# Tuning a minibinder against Protein yippee-like

Target, Protein yippee-like from Ecdysozoa: MGRPFYENHGGRKVYQCKSCQVYLTNQKEMVSPHFRGATGAAYLFTNVANIKHGEMQQRNMMTGKHYVRDVHCKACDSKLGWMYEFAVDEEQQYKEGKVILEKNLINEVHTQSYQMPSPPDSLSSESMSAVSSITIT

Starting binder: DSEIDKLLKILDEIEKEYPYDSPEAIILEKVKKTMRIELSEKDAEKILKNPARFMRFFKVLLEMMKEEQ

Co-folded model of the target and the binder:
């Protein structure tokens, strides 16, 4: 009866912790898929549930100095990404308060009424977008 | 006087409210060091014109220095 309750905001495409499958966020919250972290591709989200934050750290990134907190799954303590606390460069302020989840540390799950087409490998034009993308770690 | 020096003087005035070697004064010395290292003169100028950015940065640095203790 009084045990902890994990949030689930639903949606047709949701993201879960890879290790324990607790709900984290959904496609609606995605700001950009064009980030990178230690394990590869990463997504920036406006709102992520069922996480806890580590200690404040300074990191030097391609876009300047940032102050961030590592983000861990609240249920299983797996590291999932980081949260931006402050961006020294004012042009990067839009990230503040938002959360990076690393693609390799989460699962993308479609709710039962929906199945996405397989992503094609033929999108070599994505490398052009990667040239314009800033690697942010 | 540089823009960074102007910011540091503001912190010097705040620091006077605390006893020598108090935990608060020690934390403020670390904050001043970090602002000198992290801010360009251009960023310092923007922060001096934008009190909200100054207060945000100051709060973030205070939190970080407290957590390091």
């Amino acid at each position: 009866m009084g045990r902890p309750f994990y949030e689930n905001h639903g949606g047709r495409k949701v993201y879960q912790c890879k290790s324990c499958q607790v709900y984290l966020t959904n496609q609606k919250e995605m700001v950009s898929p064009h980030f990178r972290g230690a394990t590869g591709a990463a997504y920036l989200f406006t709102n992520v549930a069922n996480i806890k934050h580590g200690e404040m750290q300074q990191r030097n990134m391609m876009t300047g100095k940032h102050y961030v907190r590592d983000v861990h799954c609240k249920a299983c303590d797996s590291k999932l990404g980081w949260m931006y606390e402050f961006a020294v460069d004012e042009e990067q302020q839009y990230k503040e308060g938002k959360v990076i989840l690393e693609k390799n540390l989460i699962n993308e799950v479609h709710t039962q009424s929906y199945q996405m087409p397989s992503p094609p490998d033929s999108l070599s034009s994505e490398s052009m977008s990667a040239v314009s993308s800033i690697t942010i770690t | 006087d540089s823009e960074i020096d102007k910011l540091l003087k503001i912190l010097d005035e705040i620091e006077k409210e605390y006893p020598y070697d108090s935990p608060e004064a020690i934390i403020l010395e670390k904050v001043k060091k970090t602002m000198r290292i992290e801010l360009s003169e251009k960023d310092a100028e923007k922060i001096l014109k934008n009190p909200a950015r100054f207060m945000r940065f100051f709060k973030v640095l205070l939190e970080m220095m407290k957590e390091e203790q």

Nothing was measured: every structure and every effect on binding was predicted by a model.

## Trial 1: E63R

The thing to know about E63R is that it weakened the predicted interaction. On the binder's fourth helix, E63 had rested against the target's M56 and formed a salt bridge with its R69, despite the like-charged E85 nearby. Arginine paired with E85 instead, but faced R69 and lost M56, apparently a poor trade. The starting design remained the parent sequence.

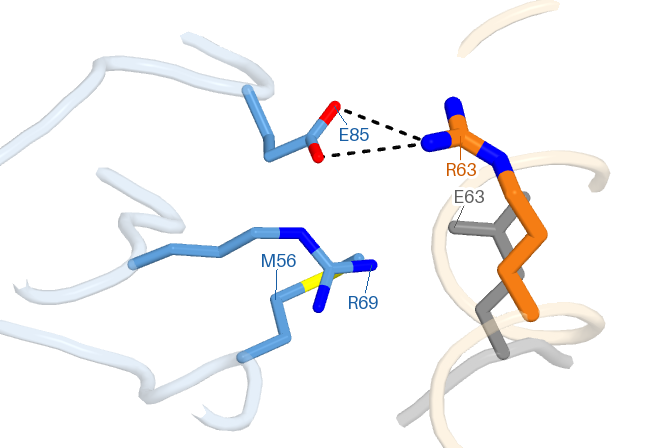
E63R beside the target's M56, R69 and E85, with the old side chain gray, the new one orange and target residues blue. Here and below, any dashes link polar atoms that lie close in one sampled model; some don't hold up in repeat predictions, and the text doesn't count them.

## Trial 2: E68R

The computed consequence of E68R for complex formation was a gain. Neither residue, near the end of helix 4, touched the target steadily, so the effect was probably indirect. Elsewhere, the binder's E38 gained a hydrogen bond to the target's Y67, while binder L39 and D43 engaged target K65. E68R joined the parent sequence.

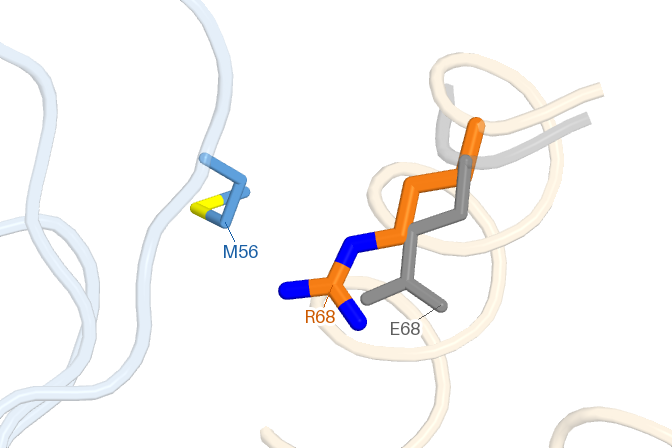
E68R with the target's M56.

## Trial 3: Y18F

For Y18F, the predicted call was little difference. Removing the hydroxyl from this binder loop residue changed no contacts, as neither ring engaged the target steadily. Y18 stayed.

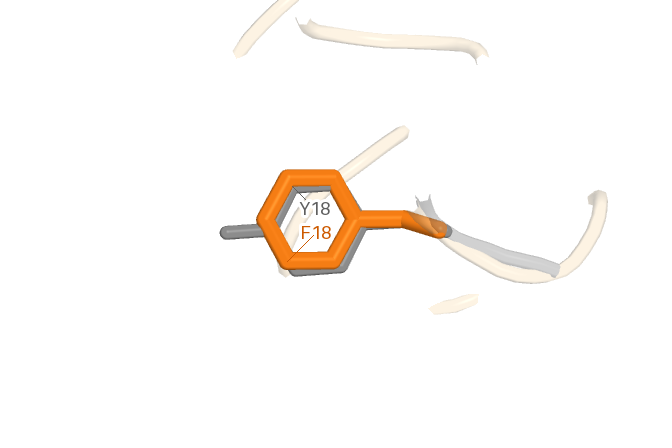
Y18F, with no target residue close enough to draw.

## Trial 4: R68Q

The modelled effect of R68Q on binding was strongly unfavorable. Glutamine made no lasting contact either, but binder E38 lost its bond to target Y67, and binder L39 left target K65. Arginine may have helped through its charge, though the contacts did not show how. It was kept.

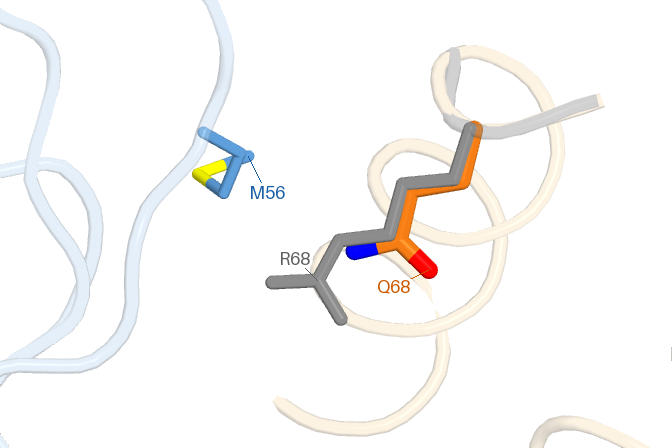
R68Q with the target's M56.

## Trial 5: M64L

It seemed that M64L left predicted affinity about where it was. Leucine sat against the target's M56 and Y67 just as methionine had, suggesting that either could cover this hydrophobic patch from helix 4. The parent sequence kept M64.

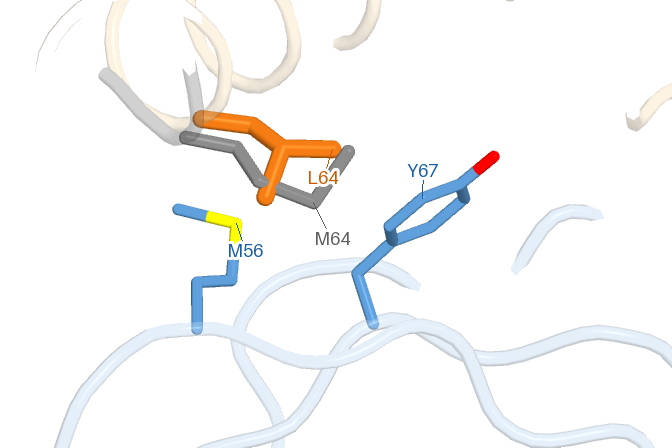
M64L with the target's M56 and Y67.

## Trial 6: E38D

E38D weakened the modelled interaction. From the binder's second helix, glutamate had leaned on the target's Q58 and hydrogen-bonded to its Y67. Aspartate, one carbon shorter, managed only backbone hydrogen bonds with Q58 and K65. Binder V60 and L61 also lost contact with target F86 and Y67, respectively, so the shorter reach may have unsettled the wider fit. E38 stayed.

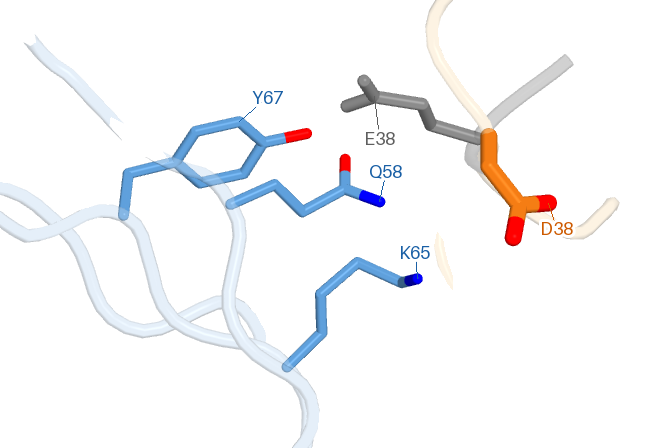
E38D with the target's Q58, K65 and Y67.

## Trial 7: E67W

For complex formation, E67W brought a large predicted loss. Late in helix 4, the binder's E67 had hydrogen-bonded to the backbone of target M56 and formed a salt bridge with target R69. Tryptophan, bulky and uncharged, replaced neither interaction and found no stable contact of its own. It was discarded.

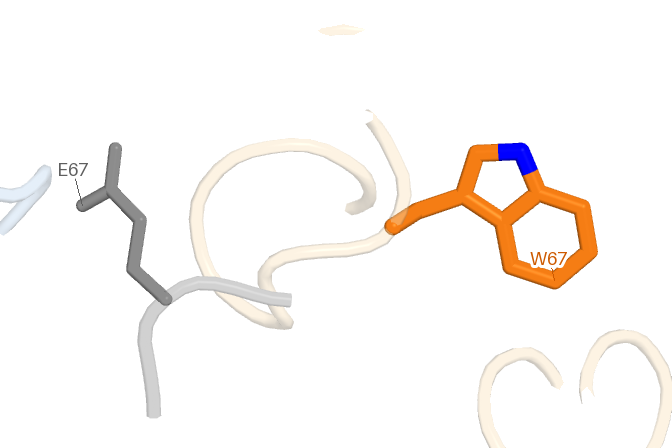
E67W, with the old binder laid onto the new pose and no target residue close enough to draw.

## Trial 8: L39H

On L39H, the computed verdict was worse. In a binder loop, leucine had nestled against the target's K65. Histidine kept that contact and added a hydrogen bond to target Y67, but binder E38 lost its own bond to Y67, and binder D43 its salt bridge with K65. The new bond seemingly came at its neighbors' expense, and L39 remained.

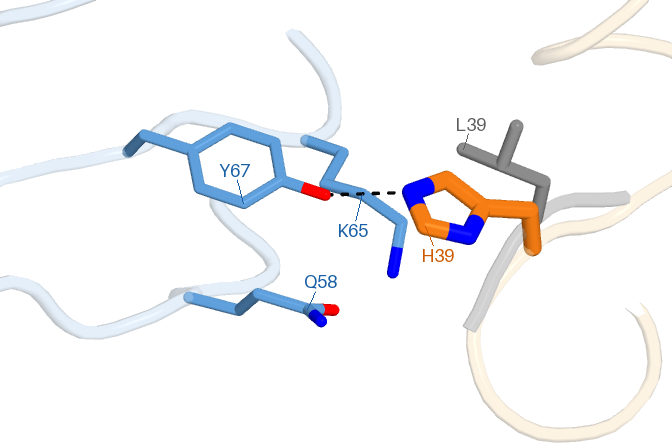
L39H with the target's Q58, K65 and Y67.

## Trial 9: T34H

The predicted effect of T34H on binding was favorable. Threonine, on helix 2, had made no steady contact. The longer histidine hydrogen-bonded to the target's Q58 and Y67 and lay against Y67, plausibly because a polar ring suits both roles. Binder E38 shifted its hydrogen bond from Y67 to Q58, and binder I47 met target F86. T34H joined E68R in the parent sequence.

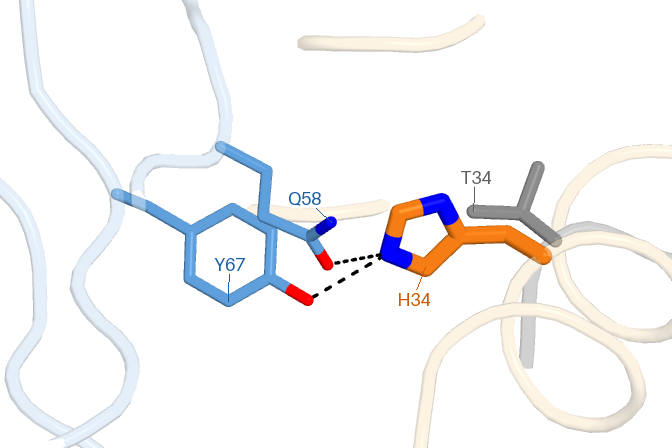
T34H with the target's Q58 and Y67.

## Trial 10: D43E

D43E appeared to leave computed affinity roughly unchanged. On helix 3, aspartate now rested against the target's K65 and V88 without a salt bridge. Glutamate kept both contacts and bridged to K65, but an exposed ion pair often adds little. D43 stayed.

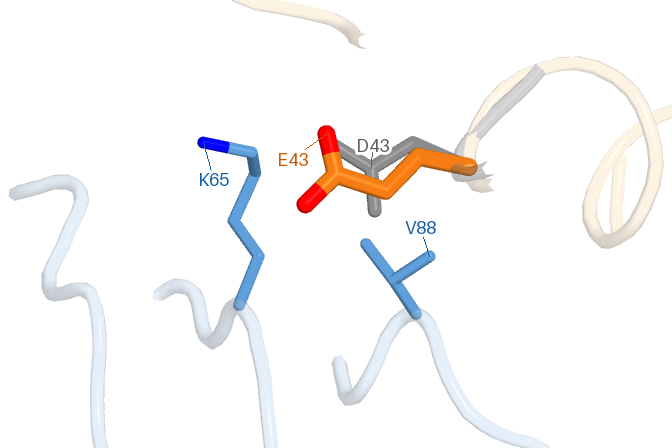
D43E with the target's K65 and V88.

## Trial 11: E38Q

E38Q left the predicted interaction essentially alone. Glutamine reproduced glutamate's contact and hydrogen bond with the target's Q58, and the backbone bond with its K65. The negative charge looked dispensable, but the parent sequence was unchanged.

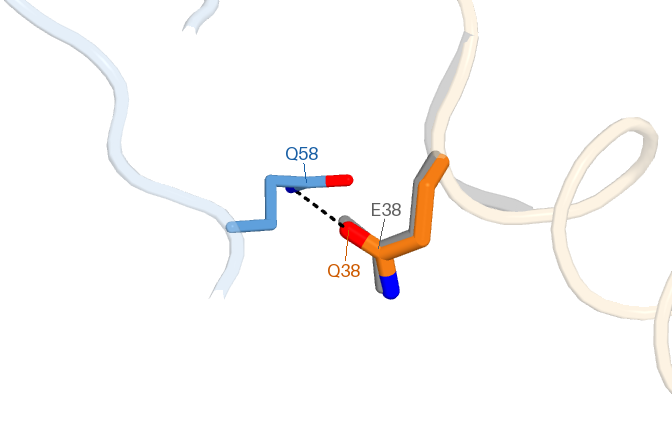
E38Q with the target's Q58.

## Trial 12: E67L

The modelled consequence of E67L was a steep loss in binding. Leucine only grazed the target's E55 and R69. A hydrocarbon side chain could supply neither the salt bridge to R69 nor the hydrogen bond to the target's M56 backbone, so it was dropped.

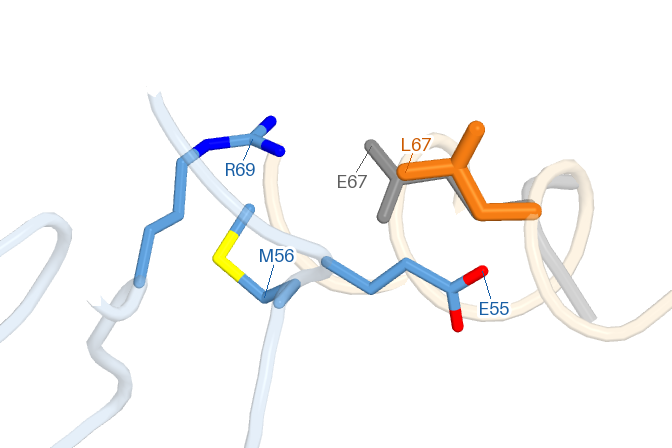
E67L with the target's E55, M56 and R69.

## Trial 13: E67K

The predicted call on E67K was worse. Lysine, sharing the charge of the target's R69, gave up glutamate's interactions and settled on no partner. Tryptophan and leucine had fared badly too, so the missing carboxylate was a likelier common cause than repulsion. E67 stayed.

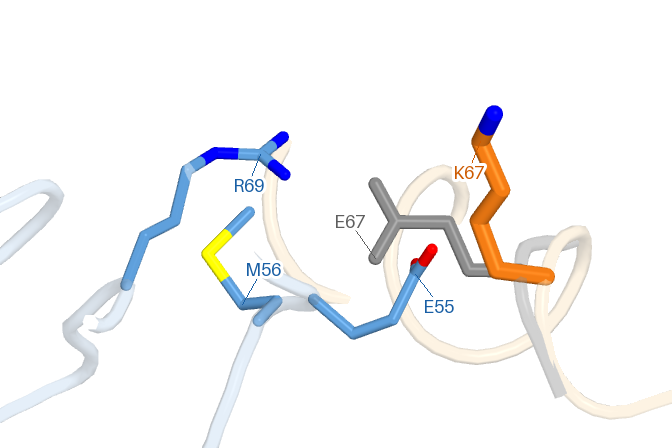
E67K with the target's E55, M56 and R69.

## Trial 14: E38R

The computed effect of E38R on binding was about nil. Arginine lost the target's Q58 but kept the backbone bond with its K65, so neither the Q58 contact nor a particular charge seemed essential. Only the short aspartate had hurt here, albeit in an earlier parent sequence. E38 was retained.

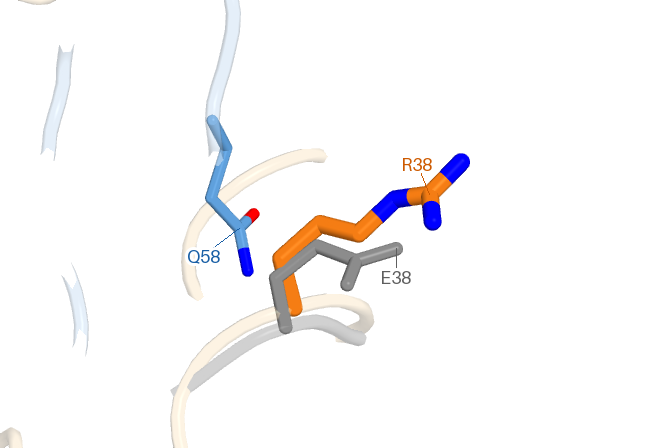
E38R with the target's Q58.

## Trial 15: M64I

M64I seemed to leave predicted affinity lower. Isoleucine still touched the target's M56 and Y67, though binder I47 lost target F86. Since leucine had been tolerated, branching next to the backbone may have suited this helical site less well. M64 remained.

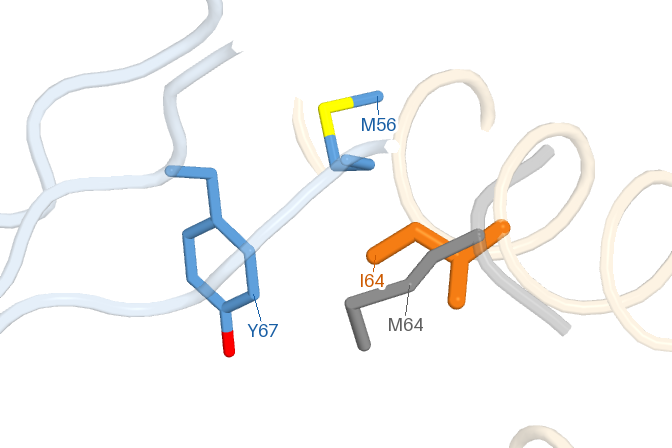
M64I with the target's M56 and Y67.

## Trial 16: R53K

R53K made little difference to the modelled interaction. On helix 4, arginine had touched the target's F86 and Q93, hydrogen-bonded to its A87 backbone and paired with its E96. Lysine kept F86 and A87, trading the others for contact with target V88 and a bond to its backbone. The exchange apparently evened out, and R53 stayed.

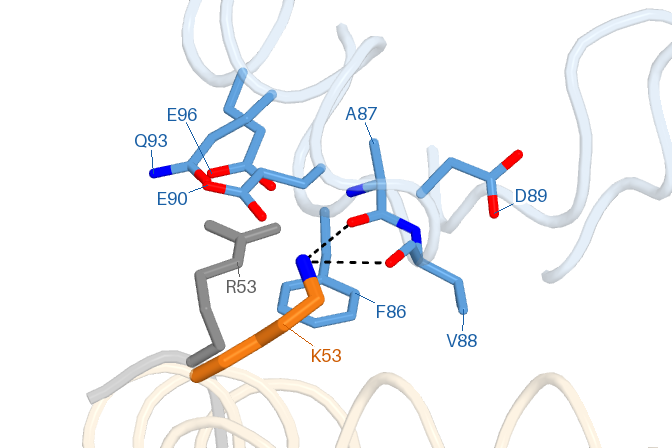
R53K with the target's F86, A87, V88, D89, E90, Q93 and E96.

## Trial 17: D43L

For complex formation, D43L meant a predicted loss. Leucine kept the target's V88 but lost its K65. Binder L39 left K65 too, while binder E38 abandoned target Q58 for a salt bridge with K65. An acid at position 43 may have helped organize these contacts, so D43 was kept.

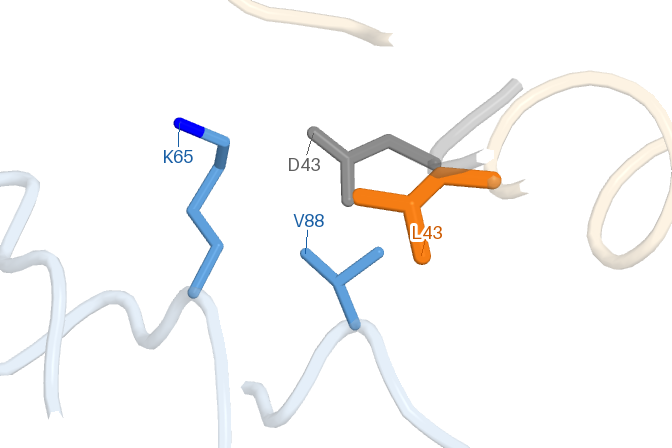
D43L with the target's K65 and V88.

## What this target wants

The best design was T34H+E68R, with a confidently modelled interface and far better predicted binding than the start.

Final binder: DSEIDKLLKILDEIEKEYPYDSPEAIILEKVKKHMRIELSEKDAEKILKNPARFMRFFKVLLEMMKERQ

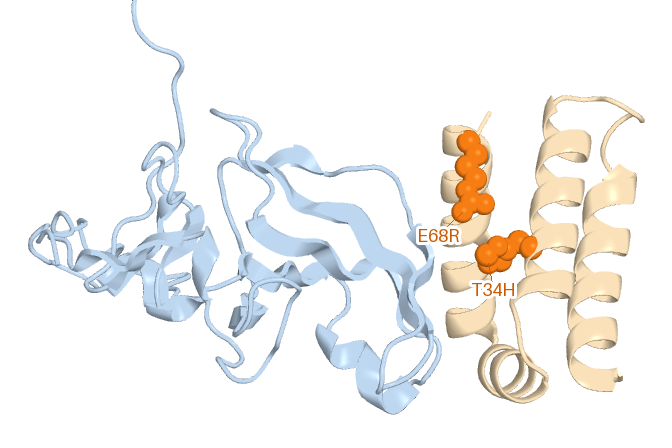
The final complex, with the target pale blue, the binder pale orange and the mutated side chains as orange spheres.

In the models, helix 4 carried much of the interface. The binder's F57, V60, L61 and M64 covered a hydrophobic surface formed by the target's M56, Y67 and F86, with binder I47 joining from helix 3. Of these, only position 64 was varied, and the predictions favored methionine or leucine over isoleucine.

Around that core, the predictions favored glutamate at binder positions 63 and 67, facing the target's R69. Every replacement tried at 67 hurt, as did reversing the charge at 63. On the other flank, binder position 53 accepted arginine or lysine, while the untested R56 and K46 paired with the target's E96 and D89, respectively.

Near the target's Q58, K65 and Y67, the predictions favored histidine at binder position 34, a long polar side chain rather than aspartate at 38, leucine over histidine at 39, and an acid over leucine at 43. They also favored arginine at 68 over glutamate or glutamine, even though it made no steady contact with the target.